Researcher: The target is a minor capsid protein from Bacillota: MDLIDRLCEALNTVPDLPTRVRIGYMQADDSIGLYPLPGSSVIDQDWAGNQTKRINYEIAIRTKDQELANDSLWKISNFLEQLNDIESKNDSFQFDEIEQTGLPSVSEQDTQGYSVYMLDFFVDVVTNIKK

The starting minibinder is: MEELFEIHQNLAEEVQELYDEYEDDEDVIELLAMNNVVMKAVMFPEKASEKSVEELENAIEVFSENGFDVEELERVLELIEEVVERKRRRQ

Computed backbone of the complex, before any changes:
Amino acid sequence: MDLIDRLCEALNTVPDLPTRVRIGYMQADDSIGLYPLPGSSVIDQDWAGNQTKRINYEIAIRTKDQELANDSLWKISNFLEQLNDIESKNDSFQFDEIEQTGLPSVSEQDTQGYSVYMLDFFVDVVTNIKK
Amino acid sequence: MEELFEIHQNLAEEVQELYDEYEDDEDVIELLAMNNVVMKAVMFPEKASEKSVEELENAIEVFSENGFDVEELERVLELIEEVVERKRRRQ
């Protein structure tokens, strides 16, 4: 299922982010990472073998610049809220819904002045066990 | 000392190589999720809690079961265990 790749590509269309969004990786300087989280589950299944899966994700923004982080989170939050479709390139899923799962959290500054700002959300997709 | 951050970067590079080769594999997706646990442990060690210790222990088990060298992660675990113990003694 190529969902995380398509999601990362979509996020990289958001204008004026300080860095590219990367999957599962944070740099020592300013960076934005997209991570899957534990706890993904099947939340529905129909009589035809279609399963709705809830996939949990986190976006992490590492920076010294709190205003830049807040602006970037705002842009990403608005983008995710308006996102109506994510299309698989290999027919491994059908997009259903996306929803943010709480308020952004932020770490305290490290010894170099960096903080990490985190936004959690889920994506619901439909898959078919026959495919 | 930025040694802890390098632990995450090196591990993340190894997981990315597996992801590039075996994307869609559930074991590789789980490794990416465990990378998030490691990232938090190395970037926020002073925020460690009992839950953080449990999450990192689980991540170490997952990485070990998948053939990764976990020696450096065990050092990170020792460091966050010390943070949690220090906090308990100050309360």
């Amino acid at each position: 299922m190529d969902l995380i790749d398509r999601l990362c590509e979509a996020l990289n269309t958001v204008p004026d982010l300080p860095t590219r969004v990367r999957i599962g990786y944070m740099q020592a300087d300013d960076s934005i990472g997209l991570y899957p989280l534990p706890g993904s589950s099947v939340i529905d299944q129909d009589w035809a073998g279609n399963q709705t899966k809830r996939i949990n994700y986190e976006i992490a923004i590492r920076t010294k610049d709190q205003e830049l982080a807040n602006d970037s989170l705002w842009k990403i939050s608005n983008f995710l809220e308006q996102l109506n479709d994510i299309e698989s390139k290999n027919d491994s899923f059908q997009f259903d819904e996306i929803e943010q799962t709480g308020l952004p959290s932020v770490s305290e500054q490290d010894t170099q002045g960096y903080s990490v700002y985190m936004l959690d959300f889920f994506v619901d997709v439909v898959t078919n066990i026959k495919k | 000392m930025e040694e802890l951050f390098e632990i995450h970067q090196n591990l993340a590079e190894e997981v990315q190589e597996l992801y590039d080769e075996y994307e869609d594999d559930e074991d590789v997706i789980e490794l990416l999720a465990m990378n998030n646990v490691v990232m938090k442990a190395v970037m926020f060690p002073e925020k460690a809690s009992e839950k953080s210790v449990e999450e990192l222990e689980n991540a170490i088990e997952v990485f070990s079961e998948n053939g990764f060298d976990v020696e450096e992660l065990e050092r990170v675990l020792e460091l966050i265990e010390e943070v949690v113990e220090r906090k308990r003694r100050r309360q």

Modeller: Every structure and binding outcome here is predicted, not measured.

Researcher: What do N36->T and K47->Q do to predicted binding?

Modeller: Decline. Binder N36, on helix 2, hydrogen-bonds to target E58 and rests against target Y35 and L37. Threonine bonds to the target's P36 backbone instead, losing E58 and L37, which may be the cost. Binder position 47 stays peripheral.

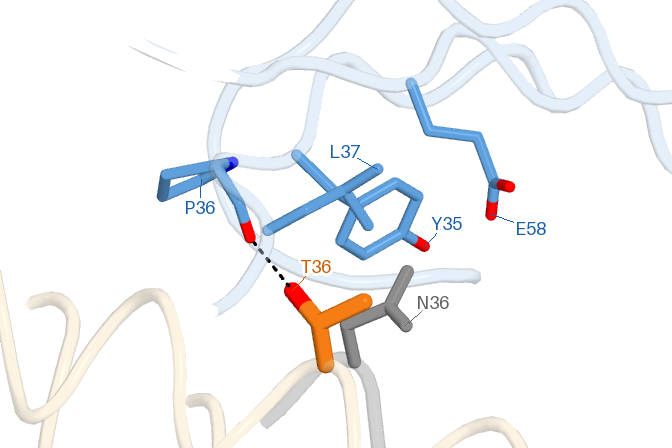
N36->T near target Y35, P36, L37 and E58, with the old side chain gray, the new one orange and target residues blue. Only one of the repeated predictions is pictured each time, with dashes for its possible hydrogen bonds; the text follows the consensus of the predictions, so the two can differ.

Researcher: What is the expected outcome of F5->Y with M34->R?

Modeller: Probably much weaker binding. Binder F5, on helix 1, covers target M26, Q27 and A28; tyrosine keeps only A28. Arginine gives up methionine's contact with target P38. Both sites may prefer nonpolar side chains.

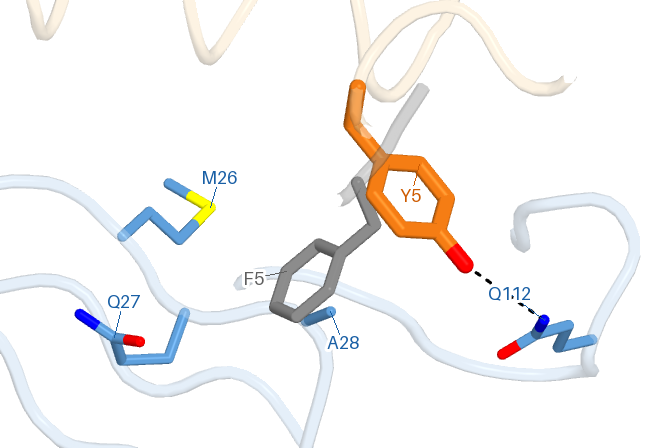
F5->Y near target M26, Q27 and A28.

Researcher: For tighter binding, is a candidate with H8->Y, L32->F and N36->Y worth synthesizing?

Modeller: No, it is predicted to bind worse. Binder Y8 adds contact with target M26, and F32 with target G24. Binder Y36 still bonds to target E58, but binder K40 loses its salt bridge there, perhaps crowded out by the ring.

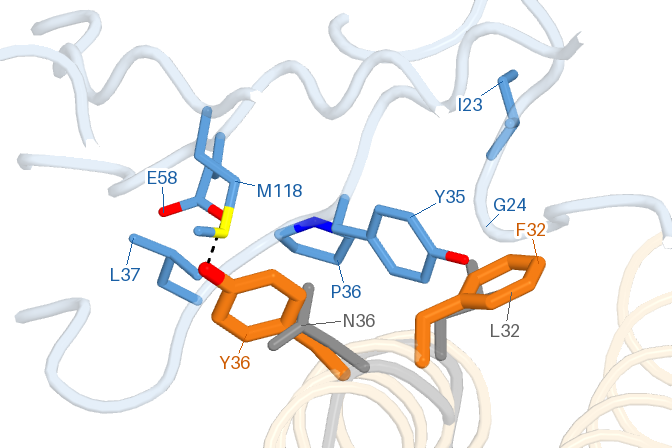
N36->Y and L32->F near target I23, G24, Y35 and E58.

Researcher: What is the prediction for H8->Y with N35->S?

Modeller: Improvement. Tyrosine keeps histidine's hydrogen bond to target Y35, while its longer reach adds packing against target M26 and a bond to the target's G24 backbone. Binder E13 also engages target Y25, and binder position 35 remains marginal. Tyrosine is the likelier contributor, though it isn't isolated. Both changes enter the baseline.

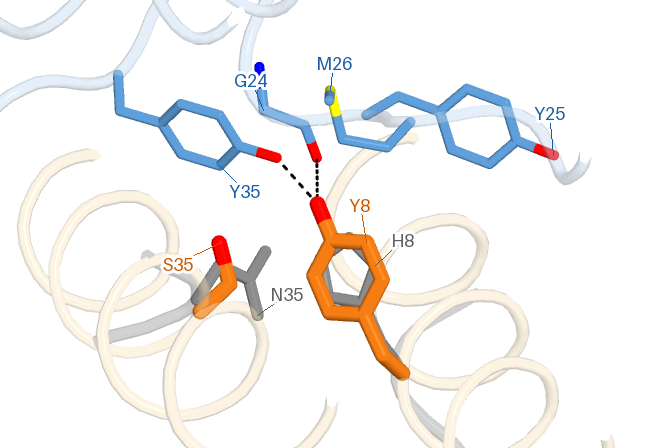
H8->Y and N35->S near target G24, Y25, M26 and Y35.

Researcher: What should I expect from E13->D and E50->D?

Modeller: Probably unchanged binding, so the baseline stays. The shorter aspartate loses binder E13's hydrogen bond and packing with target Y25, suggesting these are dispensable. Binder position 50 is off the interface.

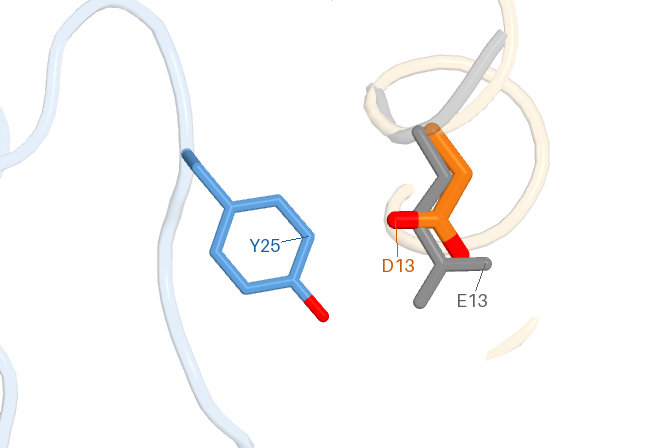
E13->D near target Y25.

Researcher: Is M1->I with Q16->H worth making?

Modeller: No, predicted binding is weaker. The binder's first residue shifts from target T111 to D110. Histidine gains a bond to the target's I23 backbone, but binder Q9 loses one to the target's M26 backbone. That trade doesn't clearly explain the decline.

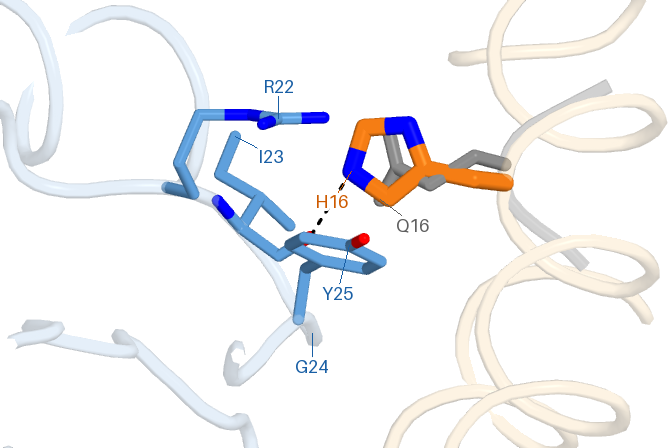
Q16->H near target R22, I23, G24 and Y25.

Researcher: How would you sum up E2->K with N36->I?

Modeller: A steep predicted decline. Isoleucine preserves packing against target Y35 and L37 but cannot hydrogen-bond to target E58. Lysine loses a faint contact with target Q112, and binder F5 slips off target M26 and R62. Again, disturbed polar contacts at target E58 may matter.

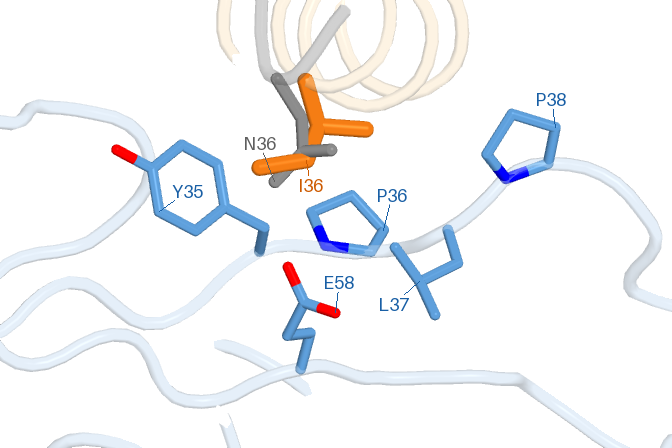
N36->I near target Y35, L37 and E58.

Researcher: What is expected of E13->P, Y19->E and K47->G?

Modeller: Probably far weaker binding, with no reliable placement on the target. Proline could disrupt binder helix 1. Binder Y19 hydrogen-bonds to target D5, which would likely repel a glutamate. Glycine may loosen the binder's loop.

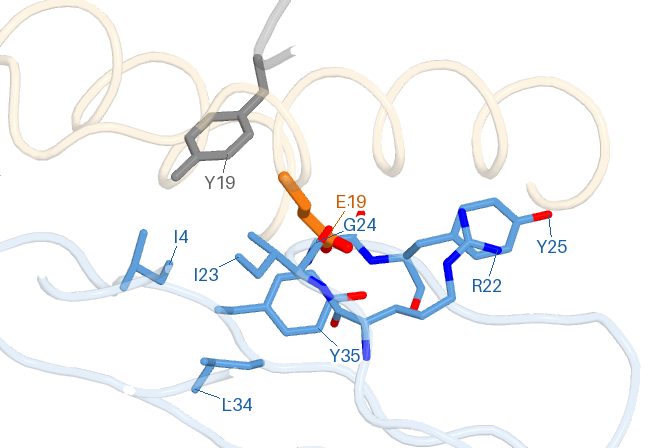
Y19->E, laid onto the baseline's pose, near target I4, I23 and Y35.

Researcher: Would Y8->T, A12->R and D24->E merit synthesis?

Modeller: No, predicted binding is far worse, and the pose is uncertain. Threonine is probably too short to bridge target M26 and Y35. Arginine puts bulk where binder A12 fits against target Y25, and glutamate retains a negative charge that lay near target D5.

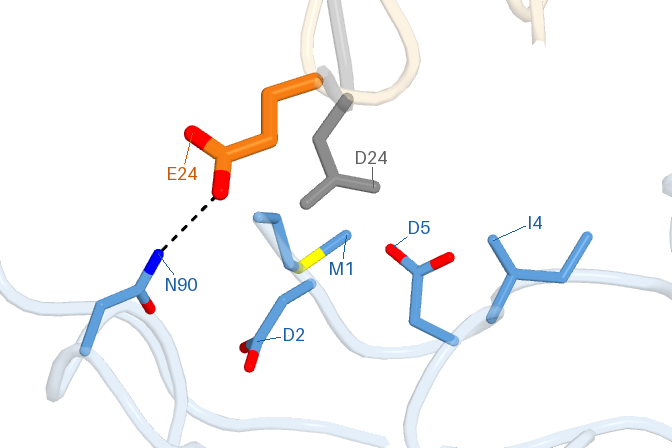
D24->E near target M1, D2 and D5.

Researcher: What is predicted for Y8->D with E13->Q?

Modeller: Decline. Aspartate loses the ring's contacts with target G24, M26 and Y35, and glutamine only grazes target Y25. Since losing the Y25 contact was tolerated earlier, I suspect binder position 8.

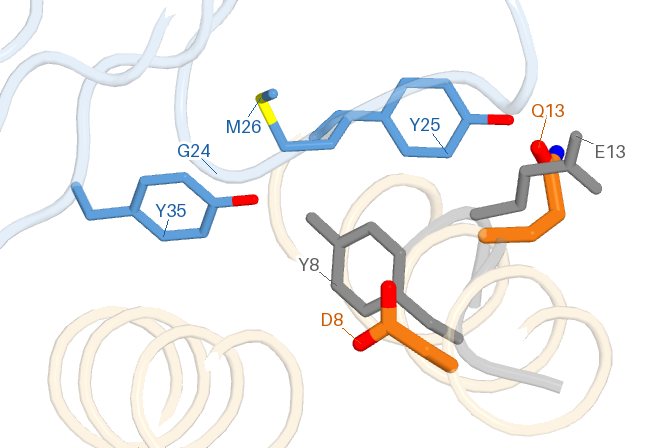
Y8->D and E13->Q near target G24, Y25, M26 and Y35.

Researcher: What is the expected outcome of E3->T with E46->Q?

Modeller: Probably improved binding, and both join the baseline. Binder position 3 makes no lasting contact either way, and Q46 only brushes target E108. Contacts explain little here, though removing two negative charges may suit this acidic target.

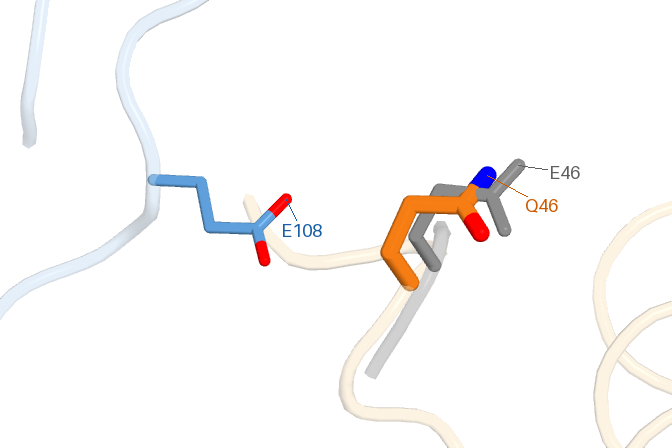
E46->Q near target E108.

Researcher: Is a candidate with L18->A, E23->G and D24->S worth synthesizing?

Modeller: Likely yes, as predicted binding improves. Binder loop residues E23 and D24 both sat near target D5, like charges together. Glycine removes one charge, while serine removes the other and hydrogen-bonds to target D5 and the target's M1 backbone. Repulsion plausibly gives way to attraction. Binder position 18 stays off the interface. All three enter the baseline.

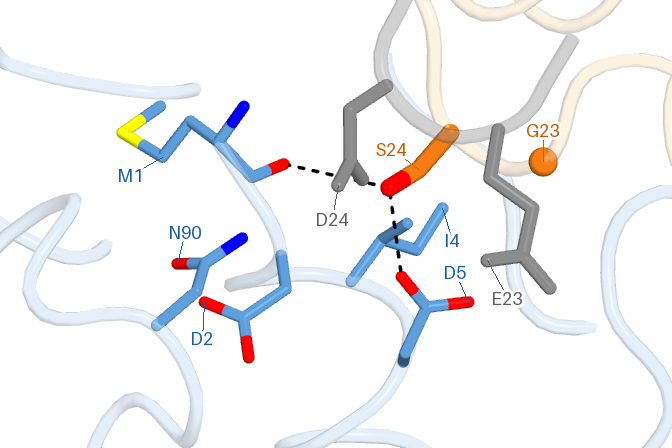
D24->S and E23->G near target M1, D2 and D5.

Researcher: What effect is predicted for Q16->N with E65->R?

Modeller: None. Binder Q16 now bonds to the target's I23 backbone; asparagine keeps that and adds target G24, without evident benefit. Binder position 65, on helix 3, makes no stable contact. The baseline stands.

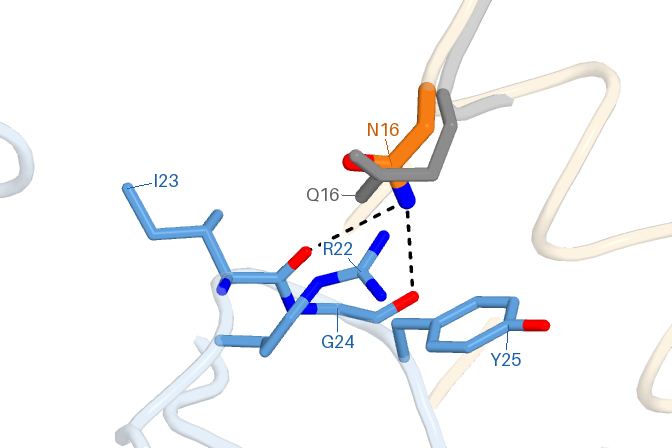
Q16->N near target I23 and G24.

Researcher: What should I expect from A12->S with F44->V?

Modeller: Probably much weaker binding, with no dependable pose. Binder loop residue F44 lies across target S107, V116 and M118, a largely nonpolar patch that valine may be too small to cover. Serine adds polarity against target Y25.

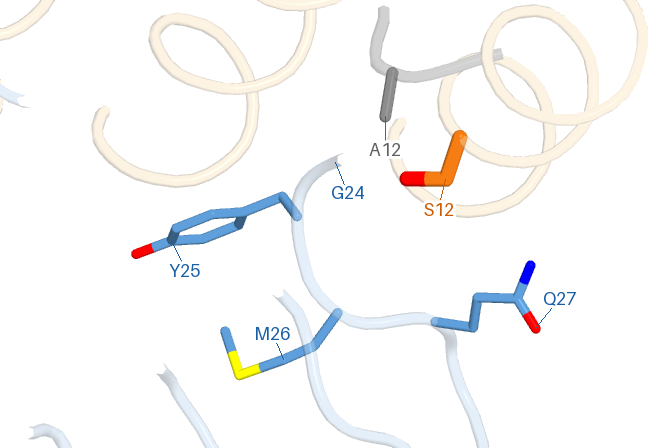
A12->S near target G24, Y25 and M26.

Researcher: Would you make Q9->M, A12->S and S24->G together?

Modeller: No, it is predicted to bind worse. Methionine trades a bond to the target's M26 backbone for packing against target Q27 and A28. Serine only skims target Y25, and glycine forfeits the bonds to target M1 and D5. A pose survives with binder S12, hinting that F44->V contributed to the previous collapse.

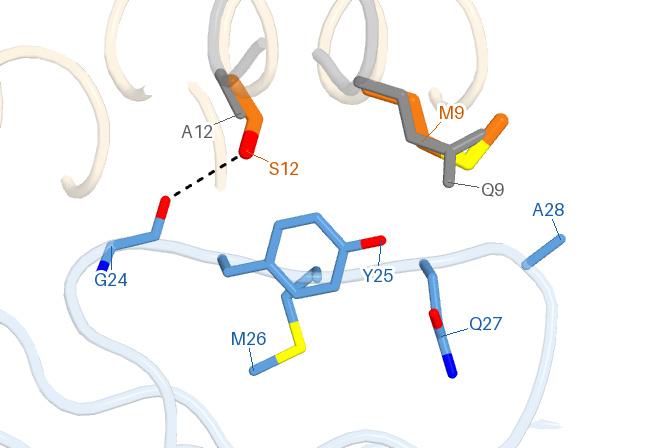
Q9->M and A12->S near target Y25, M26, Q27 and A28.

Researcher: What is the expected outcome of F5->A with A33->H?

Modeller: Probably greatly diminished binding. Alanine abandons the ring's contacts with target M26, Q27, A28 and R62. Histidine still meets target P36, L37 and P38, but its bulk may shift the binder: M34 leaves target P38, and binder Q16 and S24 lose their bonds to the target backbone.

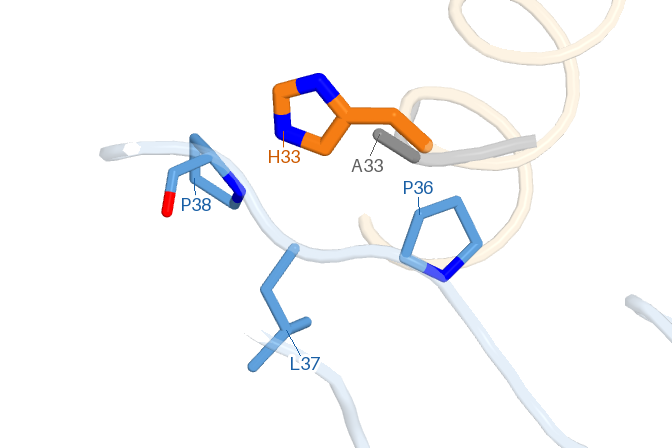
A33->H near target P36, L37 and P38.

Researcher: Which design comes out best overall?

Modeller: The one carrying E3->T, H8->Y, L18->A, E23->G, D24->S, N35->S and E46->Q. It has a confident modelled interface and is predicted to bind far better than the start: METLFEIYQNLAEEVQEAYDEYGSDEDVIELLAMSNVVMKAVMFPQKASEKSVEELENAIEVFSENGFDVEELERVLELIEEVVERKRRRQ

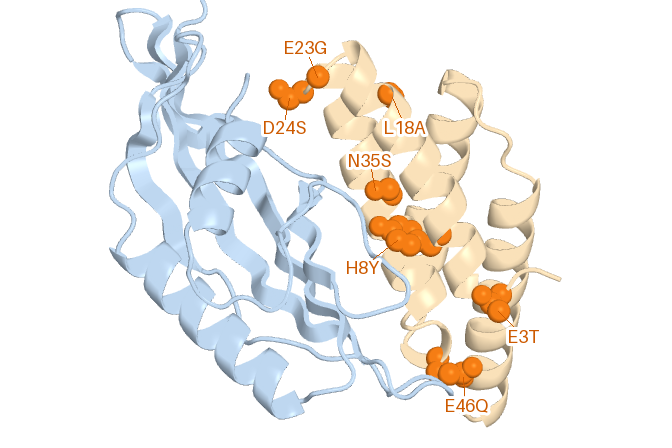
The final complex, with the target pale blue, the binder pale orange and side chains that differ from the start as orange spheres.

Researcher: What does this target want from a binder?

Modeller: Every candidate combines changes, so single-position preferences are inferences. The predictions favor aromatic binder residues: F5 over target M26 to A28, Y8 between target M26 and Y35, Y19 by target I23 and D5, and F44 on target V116 and M118. They favor small A12 against target Y25, and nonpolar I29, L32, A33 and M34 along target P36 to P38.

Among polar binder residues, they favor N36 and K40 at target E58, Q9 and an amide at 16 for the target backbone, and neutral S24 beside target D5. They disfavor acidic side chains near target D5, shrinking the aromatics, adding bulk at binder positions 12 or 33, and disturbing the bonds to target E58.